# Fitting a minibinder to a plant glutaredoxin

The surface this binder covers is mostly helical, formed by two separate stretches of the target chain and the loops nearby. The target is a glutaredoxin domain-containing protein from the malvids, and the minibinder has 73 residues and two main helices.

Target sequence: MEKISKLLEDKPVVIFSMTSCCMSHTIKSLISGYGANPTVYELDEMSNGSEIERALVELGCNPTVPAVFIGQQLIGGANQLMSLQVRNQLGSVLRRAGAIWI

Starting binder: SERDELLRRAEEVVKEIIKTVRESAPEVVAKEAKKKGGGKLTEEEAEKILEEQLKEAEDHYEDLKEDILAENQ

The predicted pose of the binder on its target:
Amino acid sequence: MEKISKLLEDKPVVIFSMTSCCMSHTIKSLISGYGANPTVYELDEMSNGSEIERALVELGCNPTVPAVFIGQQLIGGANQLMSLQVRNQLGSVLRRAGAIWI
Amino acid sequence: SERDELLRRAEEVVKEIIKTVRESAPEVVAKEAKKKGGGKLTEEEAEKILEEQLKEAEDHYEDLKEDILAENQ
Repeated sequence: MEKISKLLEDKPVVIFSMTSCCMSHTIKSLISGYGANPTVYELDEMSNGSEIERALVELGCNPTVPAVFIGQQLIGGANQLMSLQVRNQLGSVLRRAGAIWI
Repeated sequence: SERDELLRRAEEVVKEIIKTVRESAPEVVAKEAKKKGGGKLTEEEAEKILEEQLKEAEDHYEDLKEDILAENQ
């Protein structure tokens, strides 16, 4: 838990990902399309990736990636991001977190 | 209707996701080959990886449709 909070510090958008997961890259592309600059942690390339995966499981992330944090708040995975996009709500969420500007 | 508009948007979102999955698949396949000892993947192994990623996108689409339909109930 504490390790997750440290990775989120001063980062409006954080995506926990794996290089082997196309869905995570899709979510990154979706958010980047709004002009945001998501910080992406590729867990399969990090030495402490297994620790982070366990922390994400404890937070209720299933599957563990993609796991998207906006404004230091867990938004969720692909389903949650797609729902926001379909409802035209993702842009306002990003703006409120300071990830994009008007 | 509102429901019909949301379902249409969901289809559009999934189409973009599928396109992105197909565009990133060569990089994903190359990465998986490296993790499995640096050998080449067969054409069948590469296709299986892509099919699994596309199935994930379709499962998300079905979940999204169920949520939209339930919302109007």

All structures and outcomes here are computed from models of the interface, not measured. Each variant is compared with the parent, the best design up to that point, and its swaps are discarded unless it becomes the new parent.

## 1. Binder positions 13, 31 and 56

Q: What comes of swapping valine 13 to aspartate, lysine 31 to histidine and glutamate 56 to aspartate?

A: A predicted loss, with no reliable pose to inspect. In the parent, Val13 rests on target Met82 and Val86, Lys31 meets target Thr19, and Glu56 grazes target Met23. A charge on the greasy patch under Val13 may be costly, but the swaps cannot be separated.

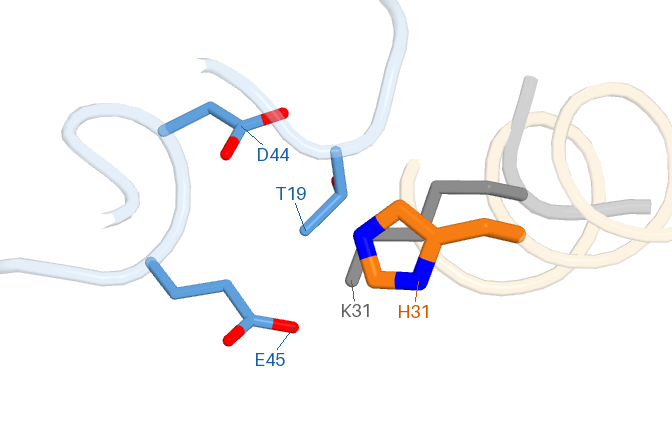
Lysine 31 to histidine near target Thr19, Asp44 and Glu45, with the old side chain gray, the new one orange and target residues blue. Each close-up shows one of several predicted models, with close polar atoms joined by dashes; the description keeps to bonds found in a majority of the models.

## 2. Binder positions 14, 21 and 31

Q: How about valine 14 to threonine, valine 21 to serine and lysine 31 to asparagine?

A: The predicted gain is large, and this variant becomes the parent. Val21 lay against target Cys22, whereas Ser21 hydrogen-bonds to target Thr26. Asn31 keeps the lysine's contact with target Thr19, adds a hydrogen bond to its backbone and reaches target Ser20. Thr14 only brushes target Met82. Short polar side chains finding partners may explain the gain, though no single swap can be credited.

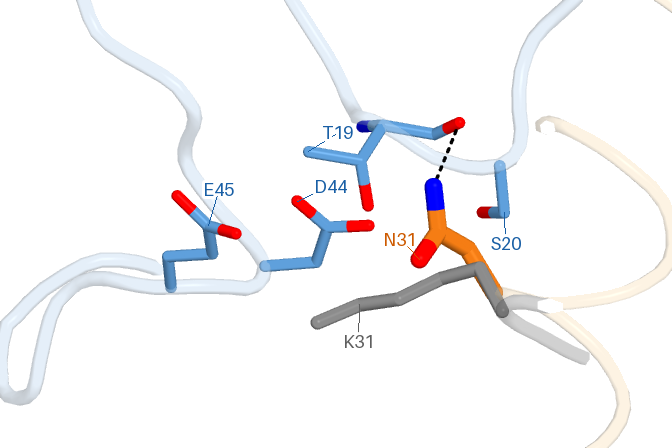
Lysine 31 to asparagine beside target Thr19, Ser20, Asp44 and Glu45.

## 3. Binder positions 13, 21 and 56

Q: What follows from valine 13 to serine, serine 21 to glutamate and glutamate 56 to glutamine?

A: Together they are predicted to be very damaging, and the model finds no convincing pose. The parent's Val13 covers target Gln85 and Val86, Ser21 bonds to target Thr26, and Glu56 makes only glancing contacts. Lost nonpolar cover or crowding by the longer Glu21 could be responsible.

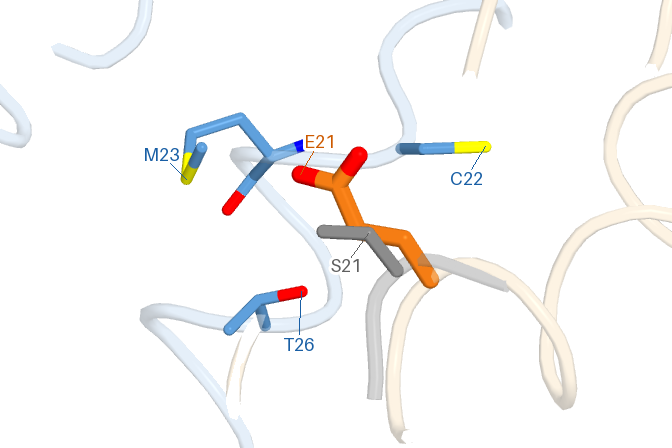
Serine 21 to glutamate near target Cys22, Met23 and Thr26.

## 4. Binder positions 24, 32 and 67

Q: How does the binder fare with serine 24 to aspartate, glutamate 32 to aspartate and aspartate 67 to glutamine?

A: The predicted effect is negative. Ser24 sat against target His25, which Asp24 hardly reaches. Positions 32 and 67 still just skim target Ser20 and Arg87, respectively, while binder Lys35 loses its hydrogen bond to target Ser20. Either loosened contact might contribute.

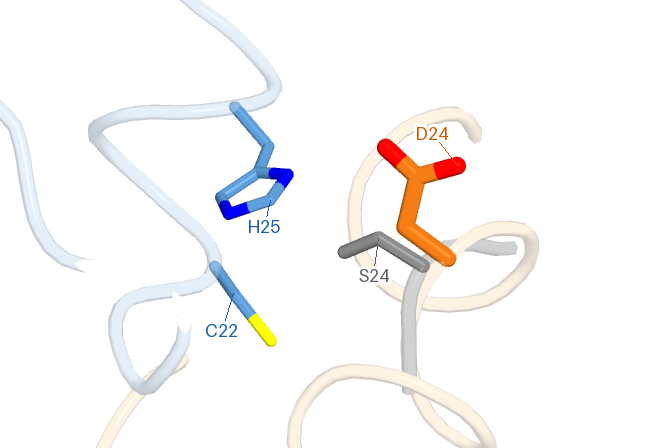
Serine 24 to aspartate near target Cys22 and His25.

## 5. Binder position 51

Q: What does glutamate 51 to aspartate do?

A: It is predicted to be tolerated, with essentially no change, and the parent stays. This second-helix position has no lasting target contact in either form, and the swap preserves its charge.

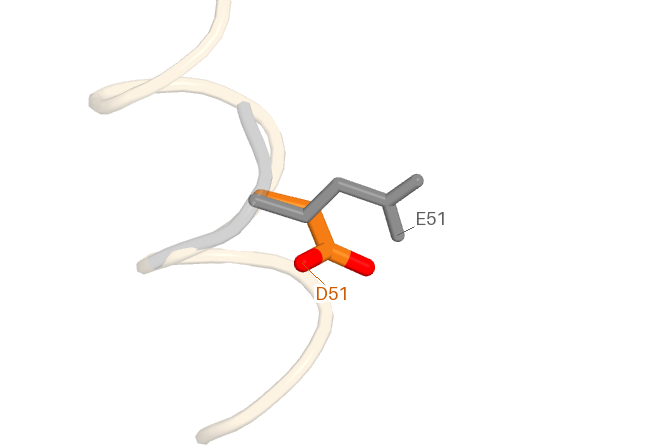
Glutamate 51 to aspartate, with no target residue close enough to draw.

## 6. Binder position 56

Q: What happens with glutamate 56 to methionine?

A: This is predicted to weaken binding. Glu56 lightly touches target Met23, Pro63 and Ala78, while Met56 settles against Pro63. That closer contact does not explain the loss.

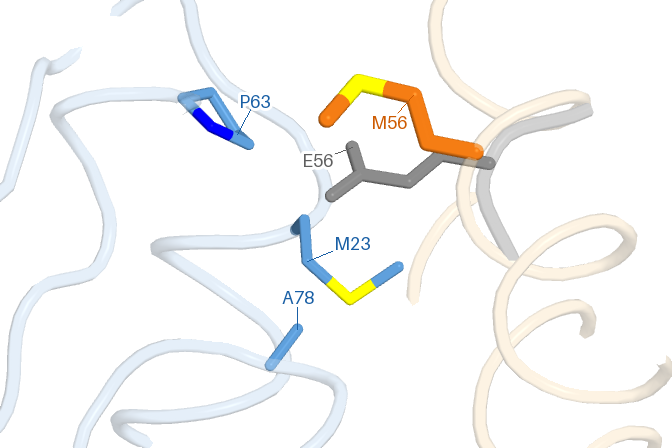
Glutamate 56 to methionine near target Met23, Pro63 and Ala78.

## 7. Binder position 6

Q: What is the effect of leucine 6 to tyrosine?

A: A large predicted loss. Leu6, early in the first helix, leans on target Arg87, but Tyr6 only grazes target Val86. Farther off, binder Lys35 loses its salt bridge to target Asp44, suggesting that the rigid ring shifts how the helix sits.

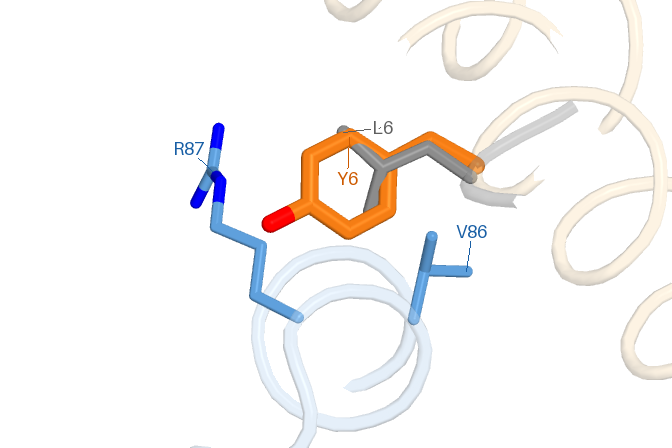
Leucine 6 to tyrosine beside target Val86 and Arg87.

## 8. Binder position 6

Q: And leucine 6 to tryptophan?

A: This too is predicted to weaken binding sharply. Trp6 keeps leucine's contact with target Arg87 and adds target Val86, but binder Asn31 comes away from target Ser20. The extra local contact may come at the expense of the overall fit.

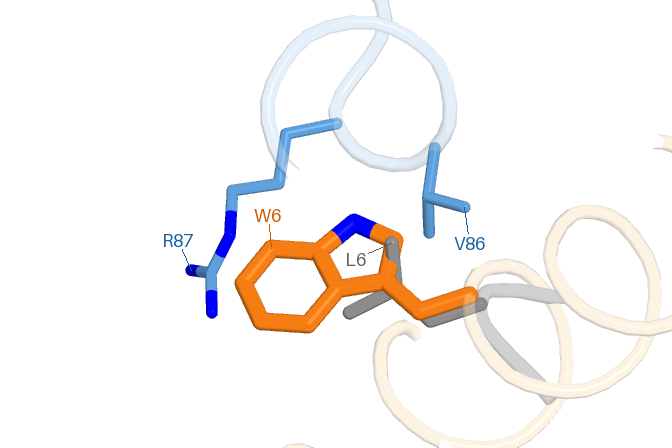
Leucine 6 to tryptophan beside target Val86 and Arg87.

## 9. Binder positions 6, 57 and 64

Q: What results from leucine 6 to glycine, alanine 57 to tyrosine and leucine 64 to phenylalanine?

A: The predicted effect is strongly negative, leaving no trustworthy pose. In the parent, Leu6 meets target Arg87, Ala57 skims target Met23 and Met82, and Leu64 lies on target Ser83 and Val86. Glycine can destabilize a helix and two new rings could crowd the interface, but the cause is unresolved.

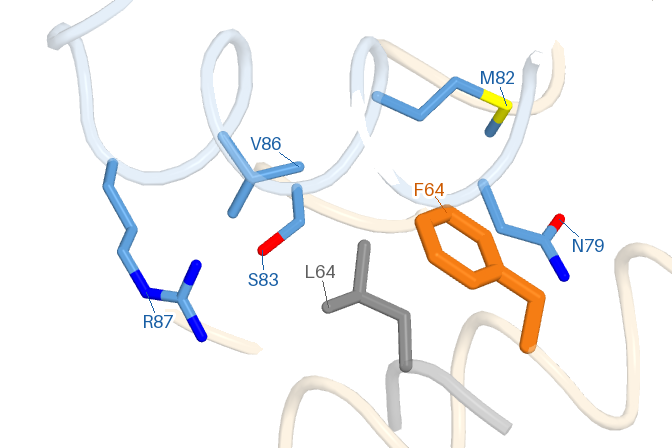
Leucine 64 to phenylalanine near target Asn79, Met82, Ser83, Val86 and Arg87.

## 10. Binder position 27

Q: How does glutamate 27 to histidine turn out?

A: It is predicted to be damaging. Glu27 lies against target His25, whereas His27 scarcely touches it. An acidic side chain may be the better neighbour for a histidine, which can carry positive charge.

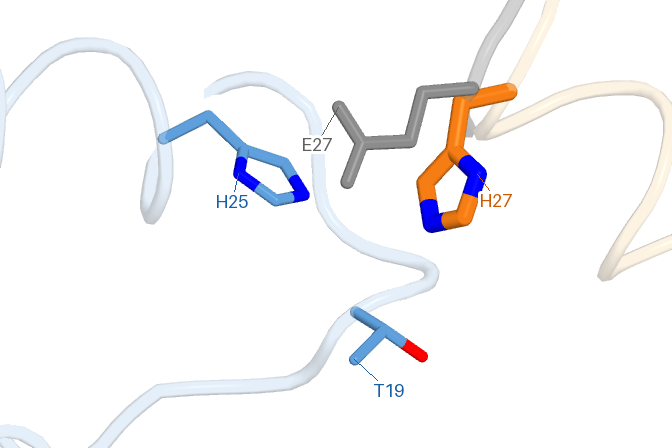
Glutamate 27 to histidine near target Thr19 and His25.

## 11. Binder position 17

Q: What does isoleucine 17 to asparagine bring?

A: A large predicted loss. Ile17, midway along the first helix, fits against target Met23, Thr26 and Met82. Asn17 keeps the last two but loses Met23. A polar amide is probably a poor filling for a site flanked by methionines.

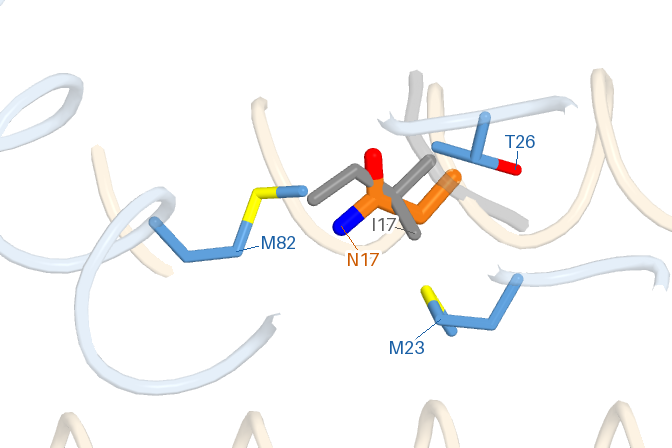
Isoleucine 17 to asparagine among target Met23, Thr26 and Met82.

## 12. Binder positions 27, 60 and 71

Q: What about glutamate 27 to arginine, histidine 60 to asparagine and glutamate 71 to isoleucine?

A: The combination is predicted to weaken binding. Arg27 largely withdraws from target His25, and Ile71 cannot keep the salt bridge to target Arg87. Asn60 gains a hydrogen bond to target Asn79 but gives up histidine's contact with target Ala78. Those losses plausibly outweigh the new bond.

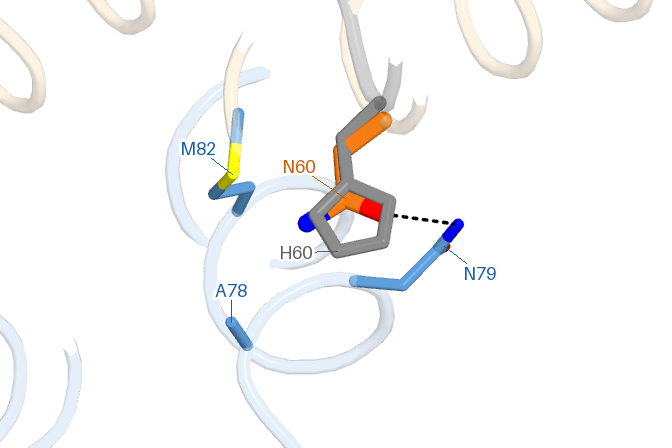
Histidine 60 to asparagine near target Ala78, Asn79 and Met82.

## 13. Binder position 28

Q: What changes with valine 28 to asparagine?

A: The predicted effect is negative. Val28 nestles against target Ser20 and Cys22. Asn28 keeps Cys22 and hydrogen-bonds to target His25, but leaves Ser20. The bond may not repay the cost of drawing an amide out of water.

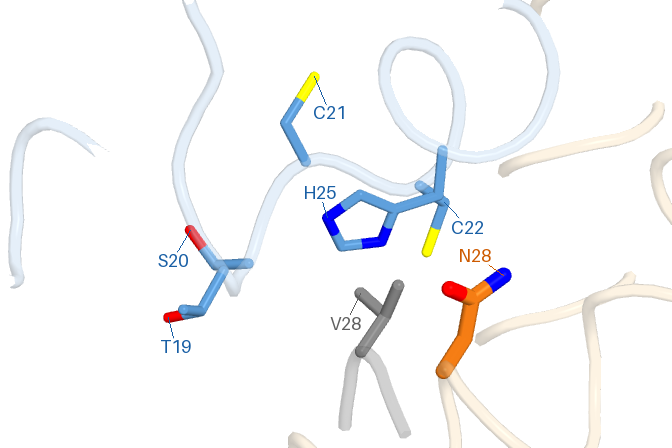
Valine 28 to asparagine near target Thr19, Ser20, Cys21, Cys22 and His25.

## 14. Binder position 28

Q: And valine 28 to glutamine?

A: Again, a predicted loss. Gln28 reaches target Cys22 and His25, also abandoning target Ser20. Both amides loosen binder Ser24 from target His25, and together they suggest that a compact, nonpolar residue suits this spot.

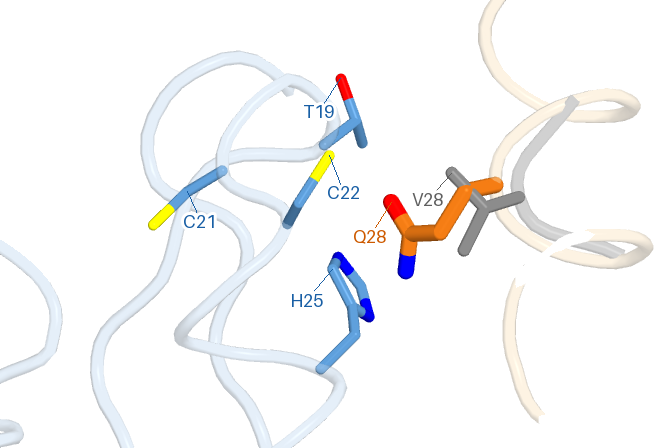
Valine 28 to glutamine near target Thr19, Cys21, Cys22 and His25, with the old binder overlaid on the new pose.

## 15. Binder positions 20 and 25

Q: What comes of threonine 20 to isoleucine and alanine 25 to leucine?

A: They are predicted to strengthen binding greatly, making this the new parent. Thr20 rested on target Thr26, and Ile20 extends that contact to target Leu30, plausibly burying more nonpolar surface. Position 25 makes no persistent target contact before or after, but could act through the binder's fold, so the credit stays shared.

Binder Ala10 leaves target Val86, and binder Ser21 loses its backbone hydrogen bond to target Thr26. Several losing variants show both changes too, so these alone do not explain their outcomes.

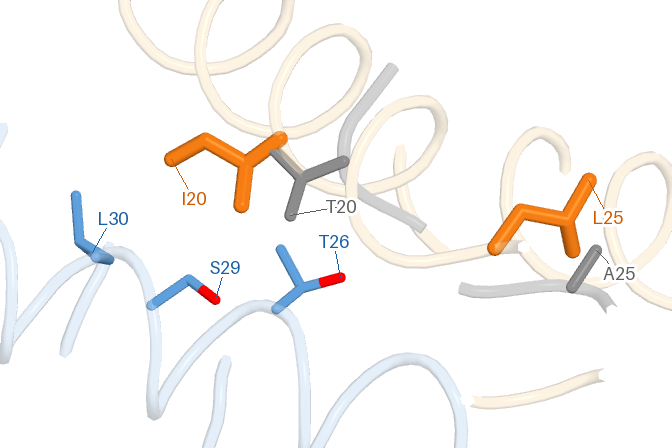
Threonine 20 to isoleucine and alanine 25 to leucine, shown with target Thr26, Ser29 and Leu30.

## 16. Binder position 24

Q: What is the effect of serine 24 to valine?

A: It is predicted to be advantageous and is carried into the parent. Ser24 had been only skimming target His25, Thr26 and Ser29. Val24 sits against His25, where its branched, nonpolar side chain probably covers the ring better.

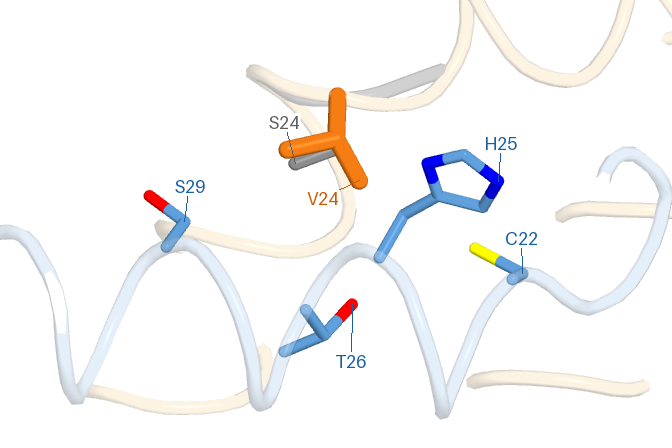
Serine 24 to valine near target Cys22, His25, Thr26 and Ser29.

## 17. Binder positions 6, 32 and 60

Q: How do leucine 6 to phenylalanine, glutamate 32 to lysine and histidine 60 to glutamine fare?

A: The predicted loss is large. Phe6 and Lys32 firm up faint contacts with target Val86 and Ser20, respectively. However, Gln60 trades histidine's seat on target Ala78, Asn79 and Met82 for target Met23. Hydrogen bonds from binder Lys35 to target Ser20 and binder Gln53 to target Thr26 also disappear. Any of the three swaps could contribute.

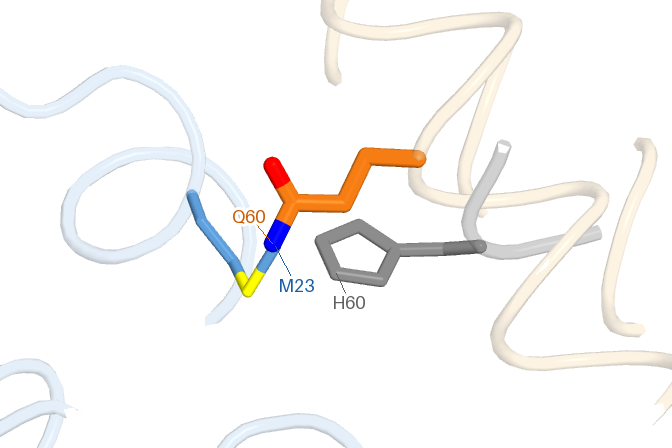
Histidine 60 to glutamine near target Met23, with the old binder overlaid on the new pose.

## 18. Binder position 24

Q: What happens with valine 24 to alanine?

A: This is predicted to weaken binding. Ala24 only brushes target His25 and Thr26, giving up valine's closer fit to the ring. The position seems to need some bulk as well as nonpolar character.

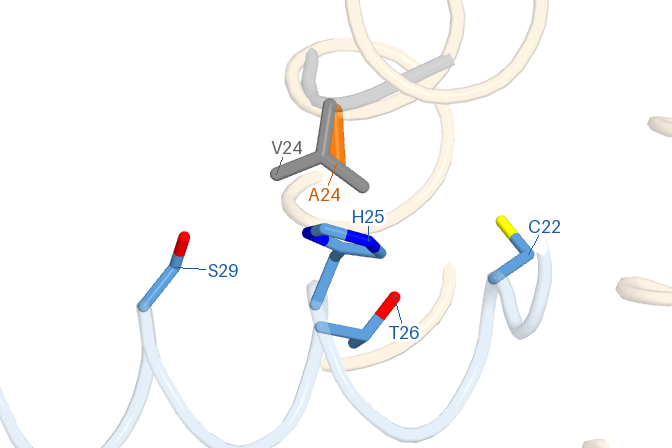
Valine 24 to alanine near target Cys22, His25, Thr26 and Ser29.

## 19. Binder positions 64 and 71

Q: What follows from leucine 64 to aspartate and glutamate 71 to arginine?

A: The pair is predicted to be highly damaging. Leu64 covered target Met82 and Ser83, while Asp64 merely grazes target Val86. Arg71 loses glutamate's salt bridge to target Arg87 and may be repelled by it. Both swaps remove contacts, and their shares are unknown.

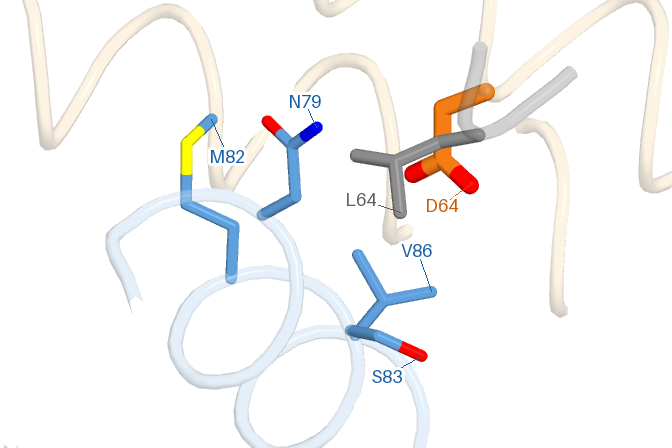
Leucine 64 to aspartate near target Asn79, Met82, Ser83 and Val86.

## The final design

The best design is variant 16, a large predicted gain over the start with a confidently modelled interface. It carries valine 14 to threonine, threonine 20 to isoleucine, valine 21 to serine, serine 24 to valine, alanine 25 to leucine and lysine 31 to asparagine.

Final binder: SERDELLRRAEEVTKEIIKISREVLPEVVANEAKKKGGGKLTEEEAEKILEEQLKEAEDHYEDLKEDILAENQ

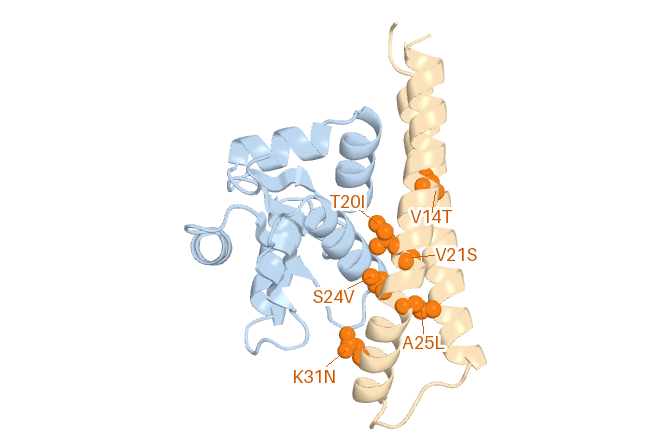
The final complex, with the target pale blue, the binder pale orange and side chains that differ from the start as orange spheres.

## What this target wants from a binder

The predictions favor branched, nonpolar side chains along the binder's first helix: Val13 on target Met82 and Val86, Ile17 between target Met23 and Met82, Ile20 on target Thr26 and Leu30, Val24 on target His25, and Val28 on target Ser20 and Cys22. Single swaps support positions 17, 24 and 28 most directly. On the second helix, His60 and Leu64 cover the area around target Met82.

The favored design also pairs polar groups: binder Ser21 and Gln53 with target Thr26, binder Asn31 with the backbone of target Thr19, binder Lys35 with target Asp44, and binder Glu71 with target Arg87. None of these is tested alone.

The predictions argue against aromatic rings at binder position 6, amides at 17 or 28, shrinking Val24, and replacing Glu27 with histidine or Glu56 with methionine. Less certainly, they discourage polar residues at 13 and 64 and removing the acid at 71. An added contact is not enough in these models, where several variants gain one and still lose overall.